User: What surface does this minibinder cover? The target is a multiubiquitin domain-containing protein from Actinomycetota, possibly just one domain of it.

Target sequence: MENEKPGKGNDKPGSPGGGNGPKPVTIFVNTIAHQVAKDDISYEDVVHLAYPEGHGGQNPGYTVLYERANGNKAGSLGPGQSVKAKDGMIFDVTPTNLS

Starting binder: SEEEELEEIIFERAKRNKKKLKRMLRRMEEEMKRKKRAGEMTEEEEREEEELYEAQKAQLKRVERMIREYEERRRRR

The two are predicted to dock like this:
Amino acid sequence: MENEKPGKGNDKPGSPGGGNGPKPVTIFVNTIAHQVAKDDISYEDVVHLAYPEGHGGQNPGYTVLYERANGNKAGSLGPGQSVKAKDGMIFDVTPTNLS
Amino acid sequence: SEEEELEEIIFERAKRNKKKLKRMLRRMEEEMKRKKRAGEMTEEEEREEEELYEAQKAQLKRVERMIREYEERRRRR
Repeated sequence: MENEKPGKGNDKPGSPGGGNGPKPVTIFVNTIAHQVAKDDISYEDVVHLAYPEGHGGQNPGYTVLYERANGNKAGSLGPGQSVKAKDGMIFDVTPTNLS
Repeated sequence: SEEEELEEIIFERAKRNKKKLKRMLRRMEEEMKRKKRAGEMTEEEEREEEELYEAQKAQLKRVERMIREYEERRRRR
């Protein structure tokens, strides 16, 4: 009986991104350059890049905006969402109650 | 070139970000002072506010360094 769909098994160690072959791309998070894999980047990853120290207490979350995605598109990320990283993408991350 | 265009966009944004961060830090300082005068700040709240303040201050330092380095490259041309 192998009904345990092992969908969770790959979030443990070694999720180094989808491909080992493609070179990383440069994105800008609150104007600071970061090297990331040319692959999906999550809301949580972008917030961590913006605020690597984090903070405690109550926080209503972050407003994450991006632009210069594929096709020069702009948009936003919410928790649990991702967007494909593209060279030259610009992210703006602000704590929601301070925006 | 495309690289120069992107660099210009980023540094225009950095200048705006610097002003935004300075304003945010000032508002945080004023709010902390107000709460202190009113006796509304616990040690835990003070610690949390200081951590957030330091995070924003670190961001400001990174942005200022980036702007300084950009201006230095322009001077050497």

Expert: Its two helices lie across strands and neighbouring loops that offer a mix of hydrophobic, polar and charged side chains. All structures here are computer models, and the binding effects are predictions from scoring them, not measurements. Each mutant is compared with the parent, the best design so far.

User: What does p.Ala14Asn do? Ala14, in the binder's first helix, rests against target Thr31.

Expert: The mutant is predicted to bind much more weakly, and no reliable bound arrangement emerges. There is probably too little room beside Thr31 for a larger, polar side chain.

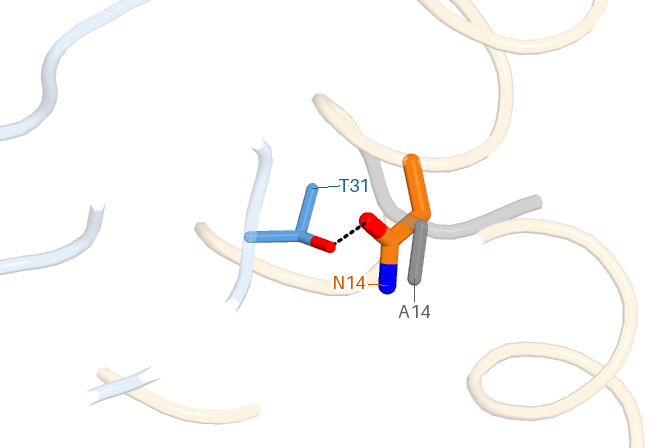
The p.Ala14Asn replacement near Thr31, with the old side chain gray, the new one orange and target residues blue. Only one of the repeated predictions is pictured each time, with dashes for its possible hydrogen bonds; a bond that most other predictions lack is treated as absent in the text.

User: And p.Leu6Val? That first-helix leucine contacts target Phe28 and Arg68.

Expert: By the score, it is inferior. Valine keeps Phe28 but loses Arg68, probably for lack of reach, and binder Gln59 loses its hydrogen bond to the backbone of target Ala50.

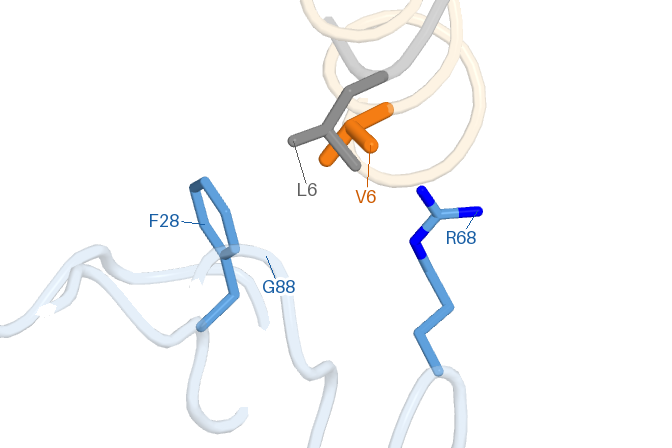
The p.Leu6Val replacement with target Phe28, Arg68 and Gly88.

User: Arg13, also in the first helix, forms a salt bridge with target Glu67. What about p.Arg13Leu?

Expert: Much weaker binding is predicted, with no convincing placement on the target. Leucine cannot pair with the carboxylate, which suggests that this charge pair helps anchor the helix.

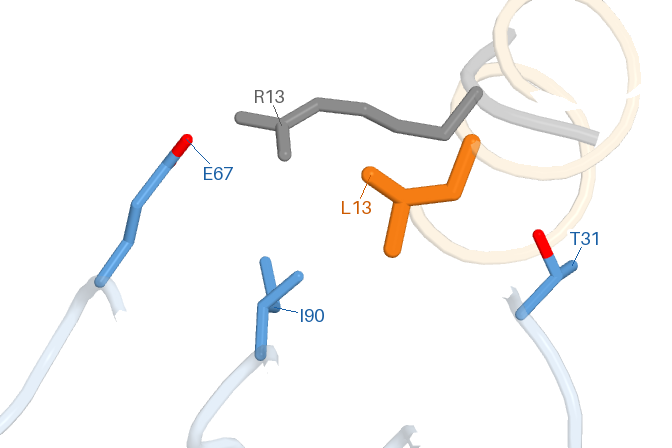
The p.Arg13Leu replacement with target Thr31, Glu67 and Ile90.

User: How does p.Arg73Trp fare? Arg73, near the end of the second helix, has no lasting target contact.

Expert: It is predicted to bind more tightly and becomes the parent. The contacts do not explain why: tryptophan has no steady partner either, while binder Gln59 loses its bond to target Ala50 and binder Arg62 leaves target Ile32.

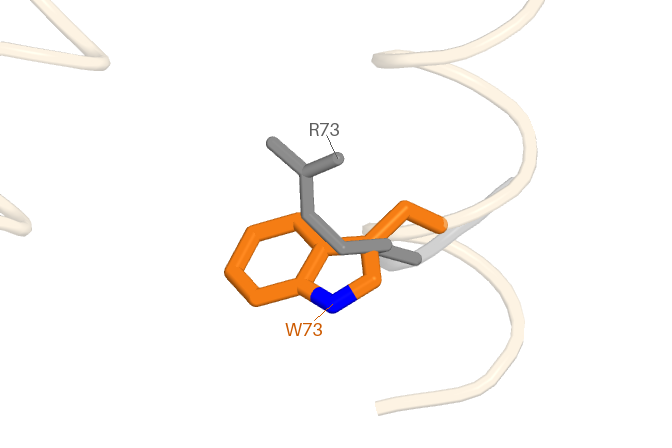
The p.Arg73Trp replacement, with no target residue near enough to draw.

User: What about p.Leu6Phe, at the leucine lying against target Phe28 and Arg68?

Expert: This mutant is far inferior by the score. The ring keeps both partners and adds target Gly88, but binder Ile10 loses a contact with target Thr31. The extra bulk may shift the helix out of place.

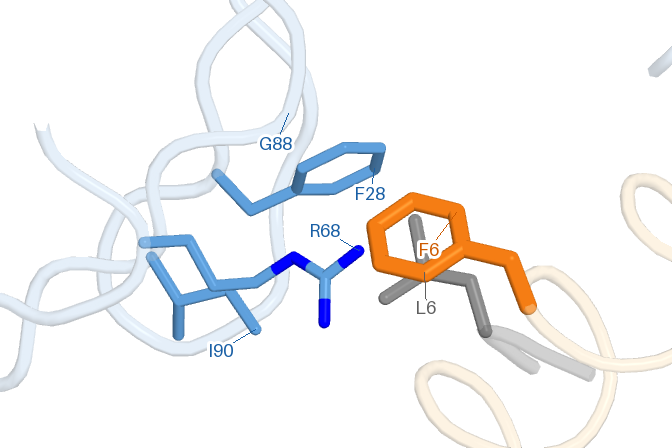
The p.Leu6Phe replacement with target Phe28, Arg68, Gly88 and Ile90.

User: In the second helix, Ala55 touches target Tyr51. What does p.Ala55Phe do?

Expert: It is predicted to bind more weakly, although the ring reaches target Ala50, Tyr51, Pro52 and His55. Elsewhere, binder Leu6 trades target Phe28 for Gly88, binder Ile10 leaves target Thr31, and binder Leu52 leaves target Leu98. New polar links, from binder Asn17 to target Thr31 and binder Lys20 to target Asp92, apparently do not compensate for the disturbed packing.

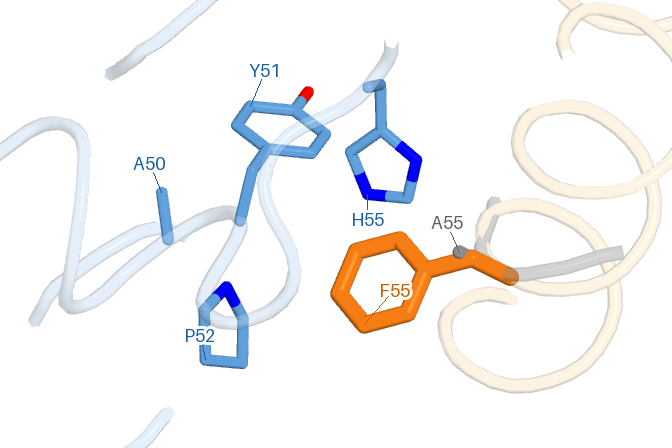
The p.Ala55Phe replacement with target Ala50, Tyr51, Pro52 and His55, the old binder overlaid on the new pose.

User: And p.Asn17Gln/p.Glu49Leu? In this parent, first-helix Asn17 only grazes target Asn30 and Thr31, and second-helix Glu49 has no steady partner.

Expert: The pair is superior by the score, and both replacements carry forward. Gln17 settles against Asn30, while Leu49 makes no lasting contact. Binder Arg13 gains packing with target Ile90, and salt bridges join binder Lys20 to target Asp92 and binder Arg62 to target Glu53. Glutamine's longer reach may help, but neither replacement can be credited alone.

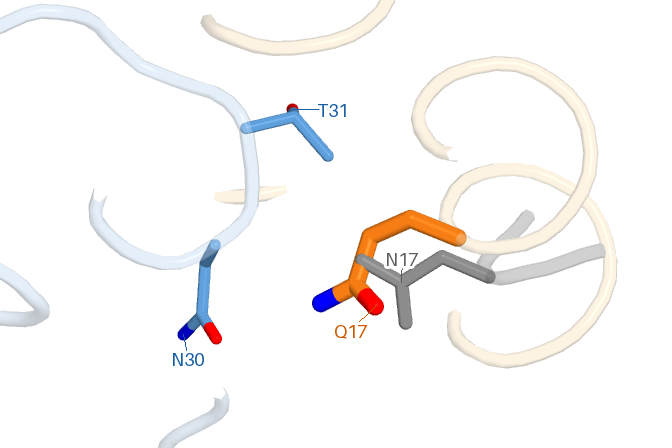
The p.Asn17Gln replacement with target Asn30 and Thr31.

User: What happens with p.Arg13Asn/p.Gln17Asp? Arg13 meets target Glu67 and Ile90, and Gln17 lies against target Asn30.

Expert: Predicted binding is far weaker, and the models find no dependable way to dock it. Both side chains shorten, and a positive charge disappears as a negative one arrives near target Glu67. Losing the salt bridge would fit the p.Arg13Leu result, though Asp17 may contribute too.

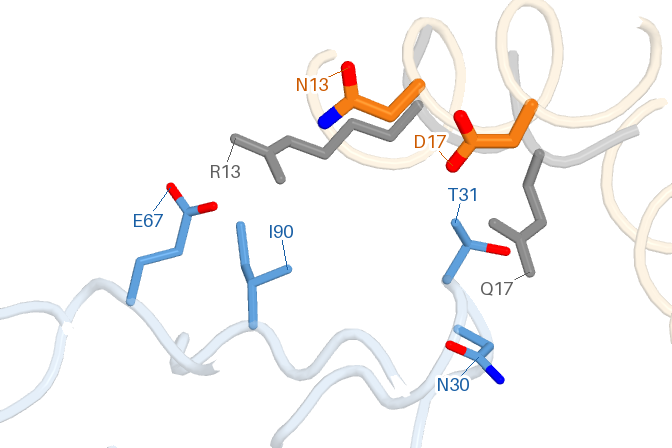
The p.Arg13Asn/p.Gln17Asp mutant overlaid on the parent's pose, with target Asn30, Thr31, Glu67 and Ile90.

User: How about p.Glu51His/p.Glu69Asp, both in the second helix? Glu51 brushes target His55, and Glu69 has no stable contact.

Expert: The score is essentially unchanged, so the parent stays. His51 only skims target Gly54, His55 and Gly56, and Asp69 finds no partner. Binder Lys20 loses its bridge to target Asp92, which suggests that this bridge is dispensable.

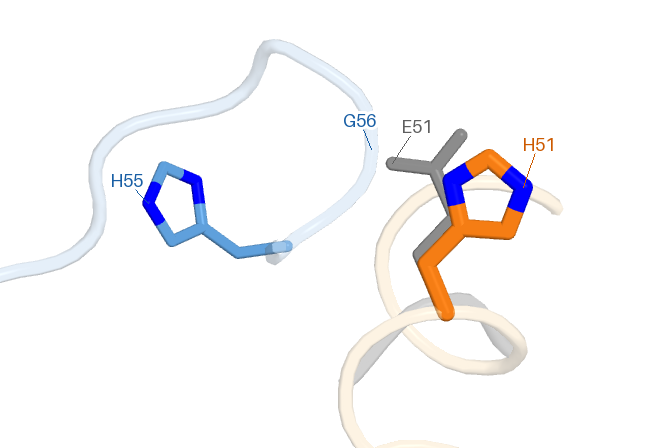
The p.Glu51His replacement with target His55 and Gly56.

User: And p.Glu31Leu/p.Ala58Arg? First-helix Glu31 has no regular target contact, while second-helix Ala58 just reaches target Glu53.

Expert: Together they give an inferior score. Leu31 stays uninvolved. Arg58 lies against Glu53 and forms a salt bridge with it, but binder Arg62 loses its own bridge there. The arginines may compete for one carboxylate, although an effect of Leu31 cannot be excluded.

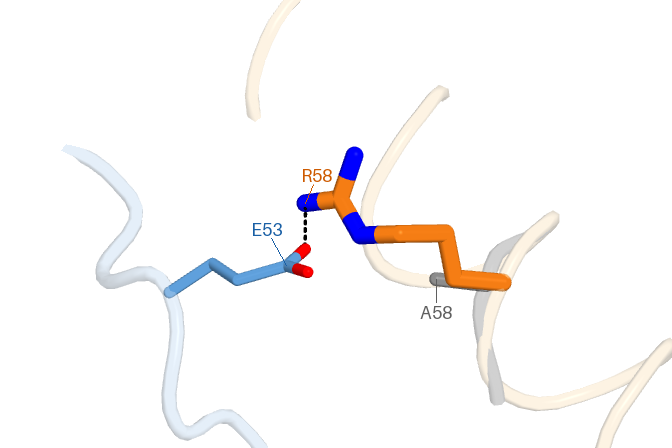
The p.Ala58Arg replacement with target Glu53.

User: What of p.Glu3Tyr/p.Ile10His in the first helix? Glu3 has no steady partner, and Ile10 nestles among target Phe28, Thr31 and Ile90.

Expert: This mutant is expected to bind much more weakly, and its position on the target is uncertain. A polar ring in that largely hydrophobic patch is the likelier cause, but the two replacements are not tested separately.

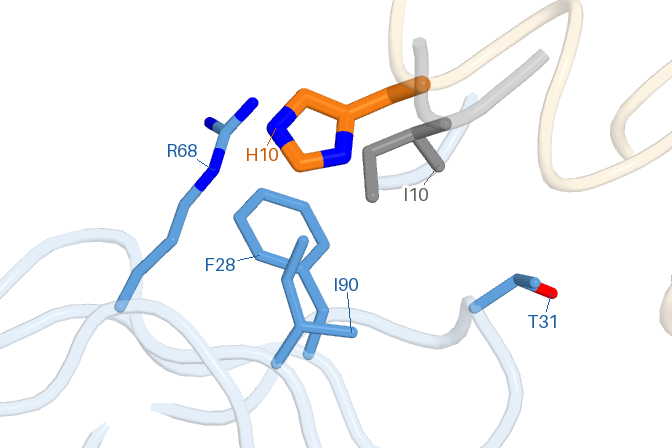
The p.Ile10His replacement with target Phe28, Thr31, Arg68 and Ile90.

User: What does p.Leu6Phe do in the current parent, where Leu6 contacts only target Phe28?

Expert: It is again inferior by the score, though less severely. The ring touches target Phe28, Arg68 and Gly88, while binder Ile10 once more loses target Thr31 and binder Lys20 loses target Asp92. With valine also falling short, leucine's size and shape seem to fit best.

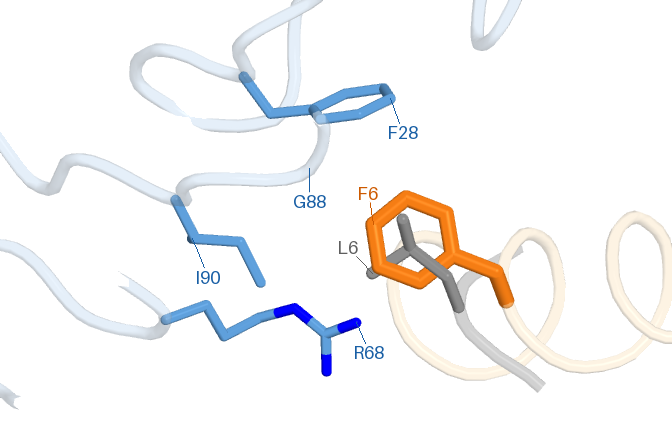
The p.Leu6Phe replacement in this parent, with target Phe28, Arg68, Gly88 and Ile90.

User: Gln59, in the second helix, now hydrogen-bonds to the backbone of target Asn30 and leans on target Tyr51. What about p.Gln59Phe?

Expert: The prediction is for much weaker binding, without a trustworthy model of the complex. A rigid aromatic ring may be too bulky for the space between those residues.

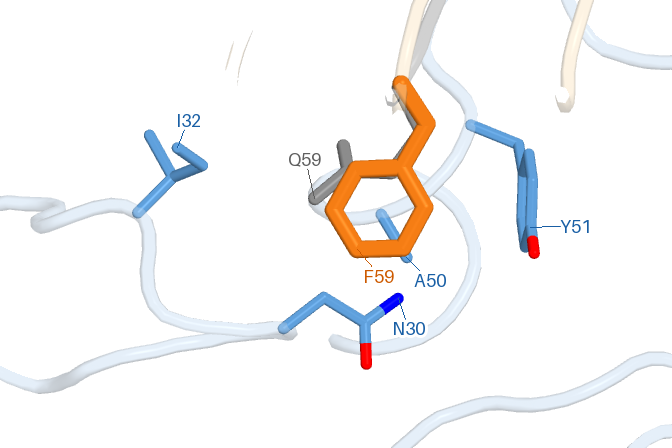
The p.Gln59Phe replacement with target Asn30, Ile32, Ala50 and Tyr51.

User: And p.Arg62Leu? This second-helix arginine bonds to the backbone of target Ala50 and pairs with target Glu53.

Expert: Predicted binding is about the same, and the parent is kept. Leucine makes only glancing contact with target Ile32, while binder Gln59 switches its backbone bond from target Asn30 to Ala50. That may offset the loss, or Arg62's polar contacts may simply contribute little.

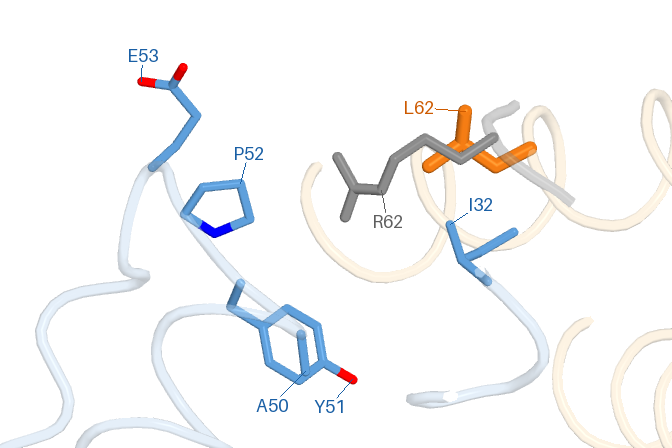
The p.Arg62Leu replacement with target Ile32, Ala50, Tyr51, Pro52 and Glu53.

User: How does p.Gln59Asn fare, given the glutamine's contacts with target Asn30 and Tyr51?

Expert: It is predicted to bind more weakly. The shorter amide gives up both and bonds to the backbone of target Ala50. Binder Arg62 loses target Ala50 and Glu53, and binder Gln56 loses target Pro95, though binder Lys20 gains target Thr94. Asparagine probably fills this space less well.

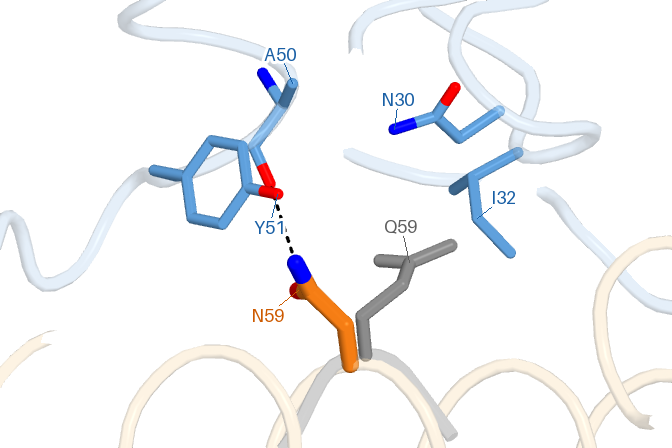
The p.Gln59Asn replacement with target Asn30, Ile32, Ala50 and Tyr51.

User: And p.Gln59Leu, replacing the same glutamine between target Asn30 and Tyr51?

Expert: Tighter binding is predicted, making this the new parent. Leucine packs against both residues without the hydrogen bond. Taken with phenylalanine and asparagine, this suggests that the site prefers a medium-sized nonpolar side chain.

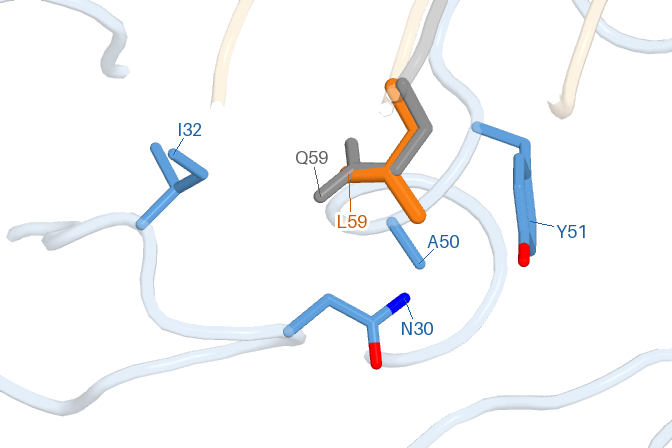
The p.Gln59Leu replacement with target Asn30, Ile32, Ala50 and Tyr51.

User: What does p.Gln56Asp do? Second-helix Gln56 hydrogen-bonds to target Tyr51 and lies against that residue, Pro95 and Leu98.

Expert: By the score, it is far inferior. Aspartate keeps the bond and packing with Tyr51 but misses Pro95 and Leu98. Binder Met24 also loses target Leu98, and binder Leu59 loses Tyr51. A short, charged side chain probably suits these hydrophobic surroundings poorly.

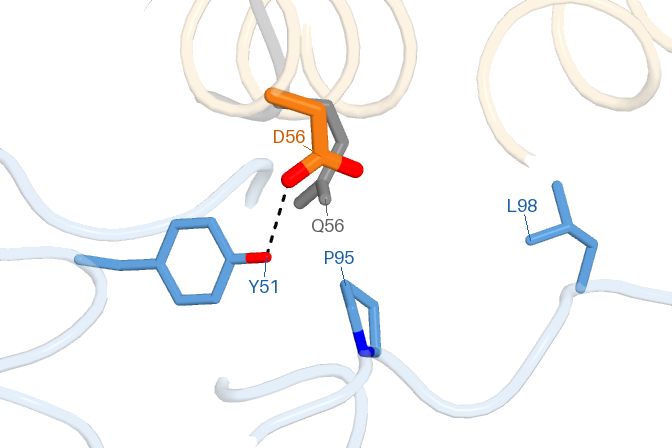
The p.Gln56Asp replacement with target Tyr51, Pro95 and Leu98.

User: Which design is best overall?

Expert: The one carrying p.Asn17Gln/p.Glu49Leu/p.Gln59Leu/p.Arg73Trp. It is predicted to bind much more tightly than the starting binder, with a confidently modelled interface.

Final binder: SEEEELEEIIFERAKRQKKKLKRMLRRMEEEMKRKKRAGEMTEEEERELEELYEAQKALLKRVERMIREYEEWRRRR

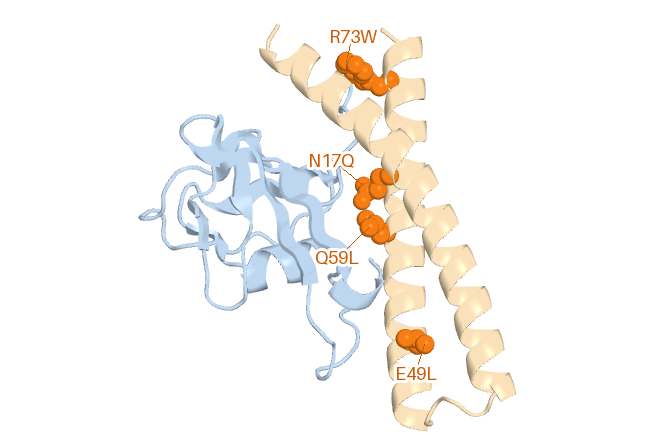
The final complex, with the target pale blue, the binder pale orange and side chains that differ from the start as orange spheres.

User: So what does this target want from a binder?

Expert: On the binder's first helix, the predictions favor leucine at 6 against target Phe28, hydrophobic Ile10 among target Phe28, Thr31 and Ile90, positive Arg13 paired with target Glu67, and small Ala14 beside target Thr31. Gln17, adopted together with Leu49, reaches target Asn30 and Thr31, while binder Met24 and Met28 cover target Leu98.

On the second helix, they favor small Ala55, a long neutral Gln56 spanning target Tyr51, Pro95 and Leu98, and Leu59 between target Asn30 and Tyr51. Binder Trp73 rests on target Asn3, Lys5 and Pro6 in the final model, though those contacts are not steady when it first appears. Binder position 62 tolerates leucine as well as arginine.

The predictions argue against phenylalanine at binder positions 6, 55 and 59, shorter side chains at 6, 56 and 59, a larger polar residue at 14, and removing the charge at 13. Extra contacts at one position tend not to pay when they disturb the packing elsewhere.